Q: What is the target?

A: It is the sulfur carrier subunit of molybdopterin synthase from Agaricomycotina, or possibly one domain of it. The site spans strands, loops and helices, with hydrophobic side chains beside an acidic stretch.

Q: Here is the target sequence: MKPITVLYFASIRTHLGIEQESFPAPSTLSKVKAEIVSRHPDDKTKSILEGCMWSVGDEMADEDEDGDKEIKGGVVVAVIPPVSGG

And the starting minibinder, 92 residues long: MKKKKEVKKVRSLAARALKTLKRNRGVSKKEFKKFIKEGKKLAKRISKSLRSKKVKDRIKLFIKRAADPSLDPEERLIAQLSIFYLLRKAKR

Structure prediction before any mutation:
């Protein structure tokens, strides 16, 4: 089964030192976020993730609205922290 | 402007910004400037109809950052995505 690929941008990419990471499929945005925190349990990762935007596939996603929707294998999820004012 | 047309245009511009960001590829300087200008015009039009001053002020800040040539292209694209994200949430 194809994994879910998470792409890291901006401060989360810099902080983690990696550009992407693979996660088990199927999943949800909420589970992907929780697994990122599990793999990278430091307080800075948690802080960055609380203020970031997400995309699932080719669409921007909202954790509140889309957190429980299924994400199939082979789908790309992006973690996009705001640059400022966020 | 009609609610459905505004939502479609915001989604289209957001998808373009997201695609550009994920490719991590240069676009011509002219194409990038045009894209930023299109987003700025739409954001200004829609933000006039918003009631929240806090949201309007945040949109103005991100417009300034998206237009700032001293910022890295990735940072400018993320600022532009932040505008579209806020516009999408405010329309709900």
């Amino acid at each position: 089964m194809k994994p879910i690929t998470v792409l890291y941008f901006a401060s989360i990419r810099t902080h983690l030192g990696i550009e992407q990471e693979s996660f088990p499929a199927p999943s949800t945005l909420s589970k992907v976020k929780a697994e990122i925190v599990s793999r990278h349990p430091d307080d800075k990762t948690k802080s960055i993730l609380e203020g970031c935007m997400w995309s699932v596939g080719d669409e921007m996603a909202d954790e509140d609205e889309d957190g429980d929707k299924e994400i199939k294998g082979g789908v790309v999820v992006a973690v996009i922290p705001p640059v400022s004012g966020g | 402007m009609k609610k459905k047309k505004e939502v479609k245009k915001v989604r289209s511009l957001a998808a373009r910004a997201l695609k550009t960001l994920k490719r991590n590829r240069g676009v011509s300087k002219k194409e990038f400037k045009k894209f930023i200008k299109e987003g700025k015009k739409l954001a200004k039009r829609i933000s006039k109809s918003l009631r929240s001053k806090k949201v309007k002020d945040r949109i103005k800040l991100f417009i300034k950052r998206a237009a700032d040539p001293s910022l890295d292209p990735e940072e400018r694209l993320i600022a532009q995505l932040s505008i579209f994200y806020l516009l999408r949430k405010a329309k709900r």

How do they meet?

A: Mainly through binder helices 1 and 4. Every structure, gain, loss and unchanged result here is computed, not measured. Each round mutates the working design, the best binder so far.

Q: What does L18N/R92M do?

A: Predicted affinity falls. In helix 1, Leu18 lies against target Ser55, Asp58, Glu59 and Met60. Asn18 keeps the Met60 contact and hydrogen-bonds to target Ser55 and the Gly57 backbone. At the binder's tail, Met92 loses arginine's salt bridge to target Glu65. Either loss could outweigh the new hydrogen bonds.

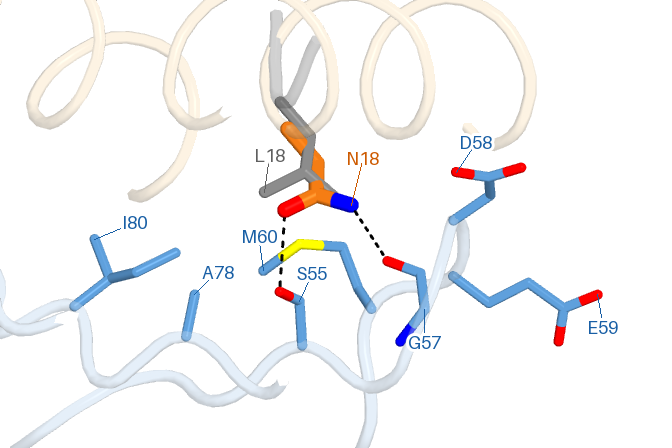
L18N near target Ser55, Gly57 and Met60, with the old side chain gray, the new one orange and target residues blue. Here and below, any dashes link polar atoms that lie close in one sampled model; a bond that most other predictions lack is treated as absent in the text.

Q: What about L21T?

A: This is expected to be a much weaker binder. Leu21, in helix 1, rests on target Phe9 and Ile80, and the variant has no reliable placement. Threonine is probably too short and polar for that patch.

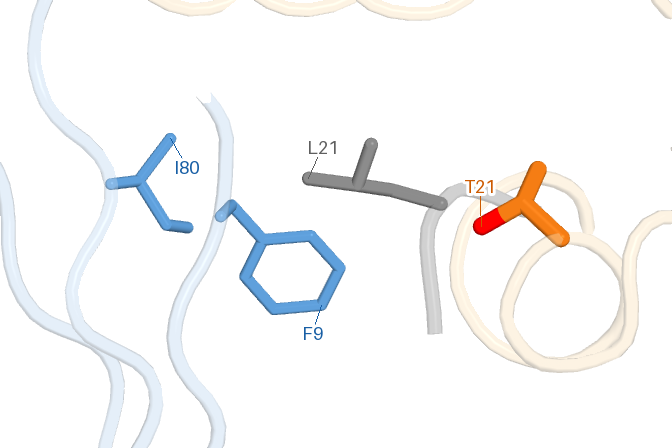
L21T laid onto the earlier pose, with target Phe9 and Ile80.

Q: And L18S?

A: Computed binding goes down sharply, leaving the binding mode uncertain. Serine presumably cannot cover the surface that leucine occupies between target Ser55 and Met60.

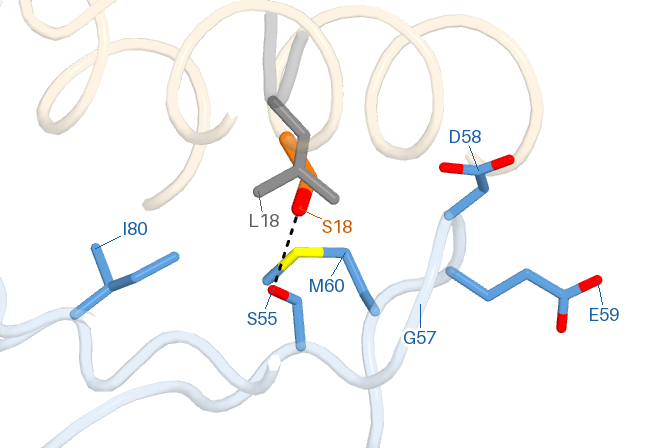
L18S with target Ser55, Asp58, Glu59 and Met60.

Q: How does L61N/E74L fare?

A: Predicted affinity falls steeply, and no dependable complex emerges. Leucine cannot keep the salt bridge from Glu74, in helix 4, to target Arg13. Leu61, in helix 3, has no lasting target contact but may support the binder's fold. The two effects cannot be separated.

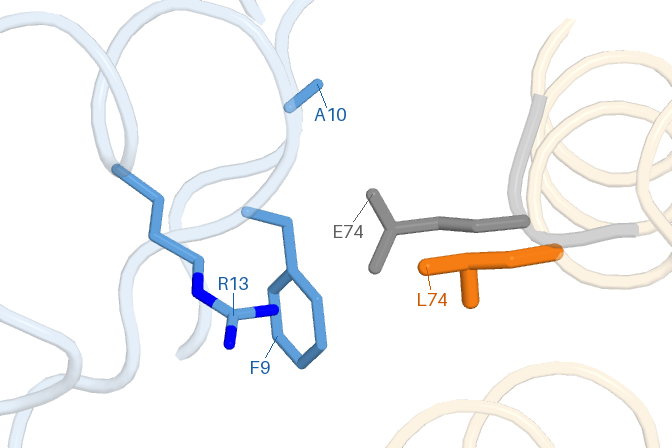
E74L with target Phe9, Ala10 and Arg13.

Q: What happens with A15S/R92P?

A: The pair is expected to enhance affinity and enters the working design. In helix 1, Ala15 only grazes target Asp58, whereas Ser15 hydrogen-bonds to its backbone. Pro92 gives up the bridge to target Glu65, while binder Arg88 gains one to target Asp66. Either mutation might be responsible.

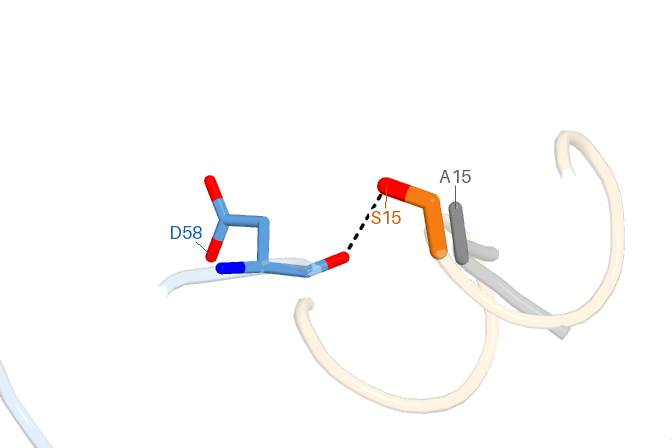
A15S beside target Asp58.

Q: And E75T?

A: Computed binding goes down. Glu75, in helix 4, brushes target Val83, and threonine packs against it more fully, so the contacts do not explain the decline.

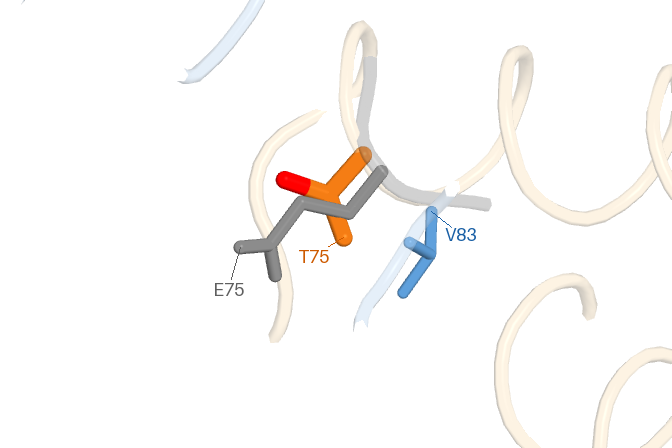
E75T beside target Val83.

Q: What does F62A do?

A: It is expected to reduce affinity greatly. Phe62, in helix 3, hardly reaches target Val83, and alanine makes no stable contact. So large an effect suggests that the ring helps hold the binder's helices in position.

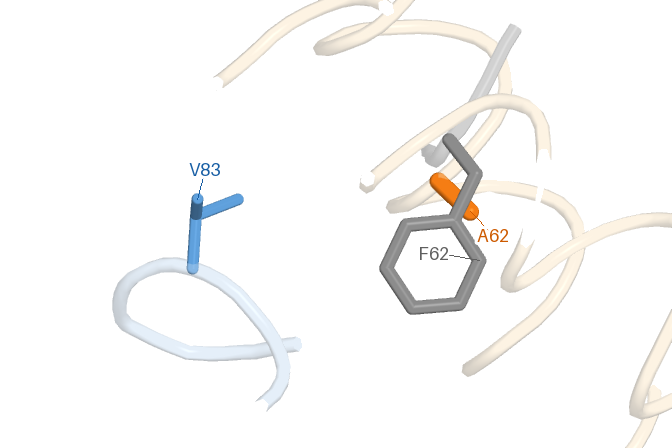
F62A beside target Val83.

Q: How about K19R/K44E?

A: Predicted affinity rises, and both mutations are kept. Arg19, in helix 1, leans on target Asp58 as lysine does, while position 44, in helix 2, has no persistent target contact either way. The contacts leave the gain unexplained.

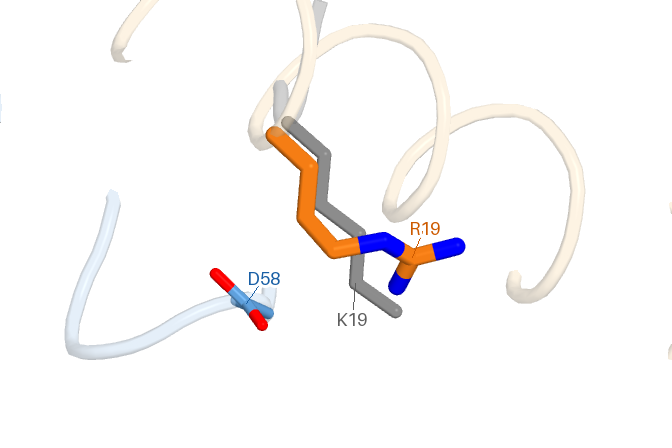
K19R beside target Asp58.

Q: What comes of L81Q/Y85D?

A: The variant is expected to be a far weaker binder, with no trustworthy pose. In helix 4, Leu81 and Tyr85 both cover target Met53, and the tyrosine also meets target Met60 and hydrogen-bonds to the Trp54 backbone. Two polar replacements plausibly spoil this hydrophobic packing.

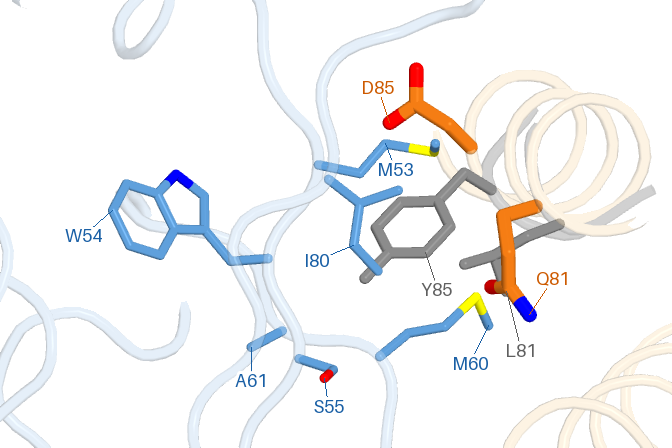
L81Q/Y85D laid onto the earlier pose, with target Met53, Trp54 and Met60.

Q: And E75D/I78L?

A: Computed binding goes down a long way, and the binder cannot be placed with confidence. In helix 4, Glu75 touches target Val83, and Ile78 fits against target Ile80 and Val83. Both mutations preserve chemical character, so length or branching may matter here.

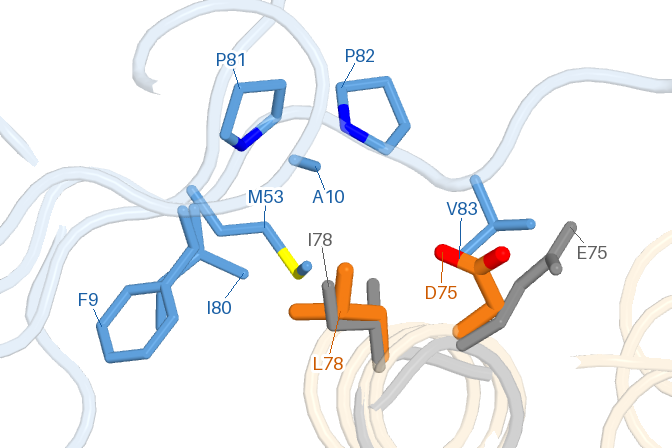
E75D/I78L with target Ile80, Pro82 and Val83.

Q: What does the round with K22I show?

A: Predicted affinity rises, and Ile22 joins the working design. Lys22, in helix 1, contacts target Leu7, the Gly57 backbone and, through a salt bridge, Asp58. Isoleucine instead nestles against target Leu7, Phe9 and Ala78, while binder Arg23 takes over the bridge. A hydrophobic side chain seems to suit these nonpolar strand residues better.

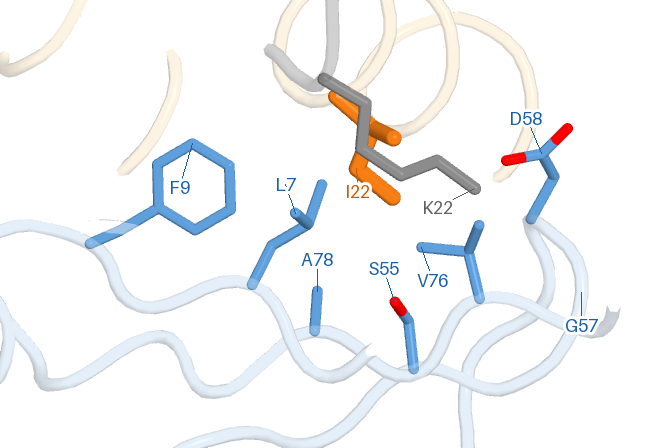
K22I with target Leu7, Phe9, Asp58 and Ala78.

Q: How does L18I/I83V compare?

A: Computed binding is about level, so neither is adopted. Ile18 meets the same target residues as leucine, and binder Ile22 adds a contact with target Val76. Position 83, in helix 4, has no regular target partner before or after.

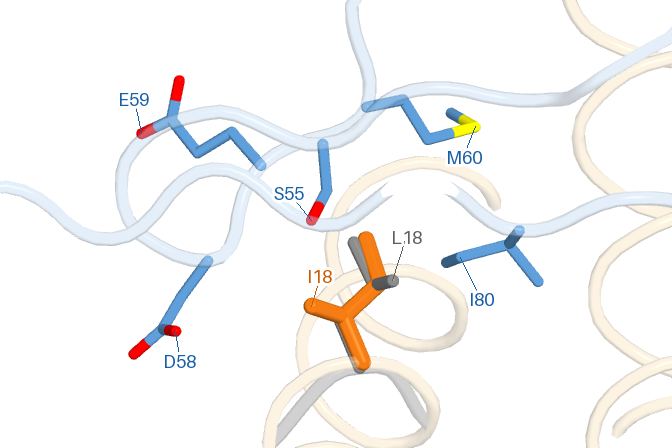
L18I with target Ser55, Asp58, Glu59 and Met60.

Q: And E75T/P92R?

A: This pair is expected to reduce affinity. Thr75 still contacts target Val83, and the restored Arg92 only skims target Glu65. Binder Ser82 and Tyr85 lose their packing on target Met53 and Trp54, respectively. The earlier E75T result makes threonine a plausible contributor.

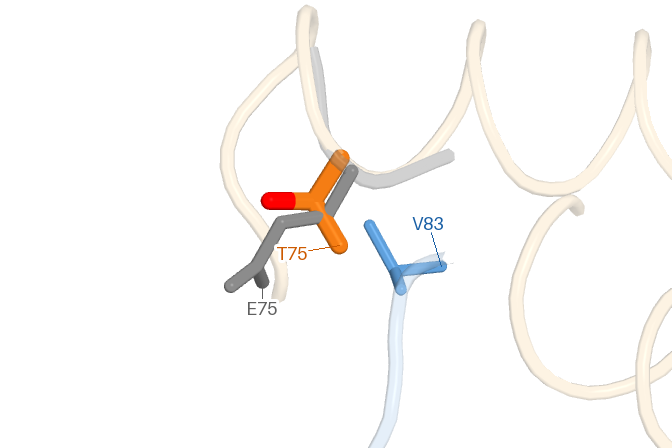
E75T next to target Val83.

Q: What about Y85D alone?

A: Predicted affinity is roughly unchanged, and Tyr85 stays. Aspartate keeps contact with target Met53 and Met60, but loses Trp54 and sits near the like-charged Asp62. Binder Arg88 also loses its bridges to target Glu65 and Asp66, so the contacts do not account for this tolerance. The result points toward L81Q in the earlier pair, although the working design has since changed.

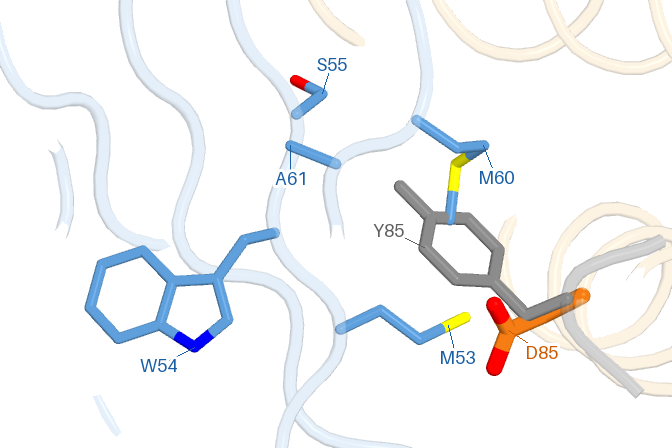
Y85D with target Met53, Trp54 and Met60.

Q: What does L18I/A79S give?

A: Computed binding holds about steady, and the pair is not kept. Ile18 retains leucine's partners. In helix 4, Ser79 gains a faint contact with target Val83, and binder Leu81 shifts from target Met53 to Ile80.

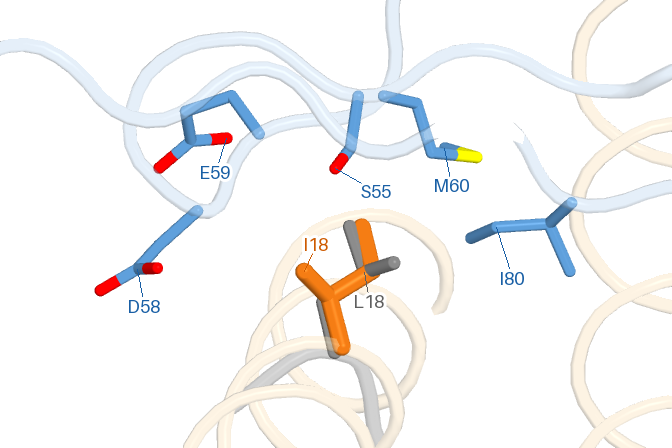
L18I among target Ser55, Met60 and Ile80.

Q: And L18I by itself?

A: It is expected to leave affinity much the same, so leucine remains. Both side chains lie against target Ser55, Asp58, Glu59 and Met60, suggesting that hydrophobic bulk matters more here than branching.

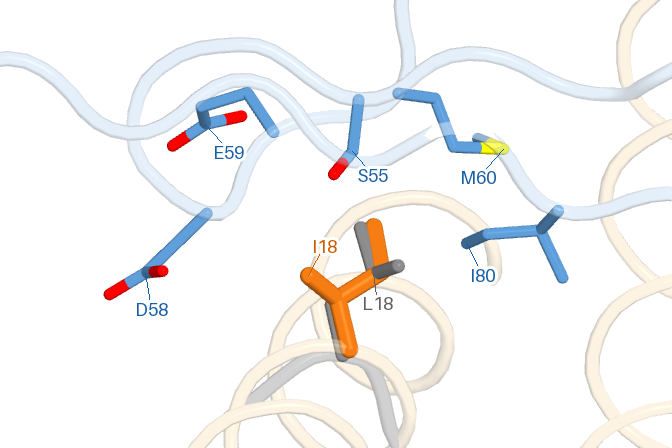
L18I near target Ser55, Asp58, Glu59 and Met60.

Q: Which design comes out best overall?

A: The one carrying A15S/K19R/K22I/K44E/R92P, which is expected to be a much stronger binder than the start and has a confidently predicted interface.

Its sequence is: MKKKKEVKKVRSLASRALRTLIRNRGVSKKEFKKFIKEGKKLAERISKSLRSKKVKDRIKLFIKRAADPSLDPEERLIAQLSIFYLLRKAKP

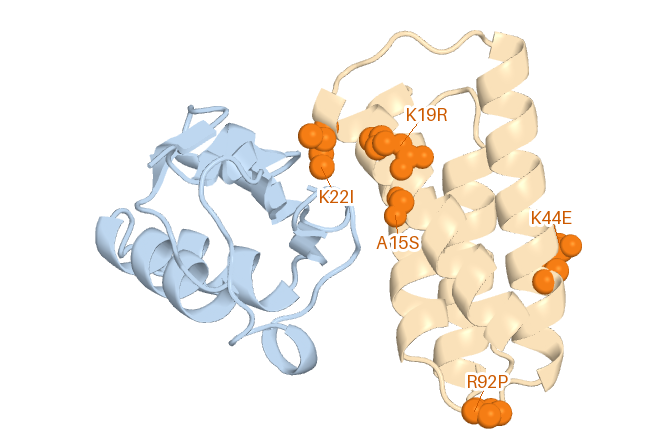
The final complex, with the target pale blue, the binder pale orange and side chains that differ from the start as orange spheres.

Q: What does this target want from a binder?

A: The predictions favor a hydrophobic center. On binder helix 1, that means leucine or isoleucine at 18 against target Met60, leucine at 21 against Phe9 and Ile80, and isoleucine at 22 against Leu7, Phe9 and Ala78. Binder Ile78 and Leu81 extend this surface over target Ile80, Val83 and Met53, though their evidence comes from paired mutations.

Around that center, the favored design puts binder Arg11, Arg23, Arg88 and Lys89 opposite the target's acidic residues, binder Ser15 against the target Asp58 backbone, and binder Glu74 opposite target Arg13. Binder position 85 accepts tyrosine or aspartate. The predictions argue against small polar residues at binder positions 18 and 21, threonine at 75, and trimming Phe62 to alanine, however little it touches the target.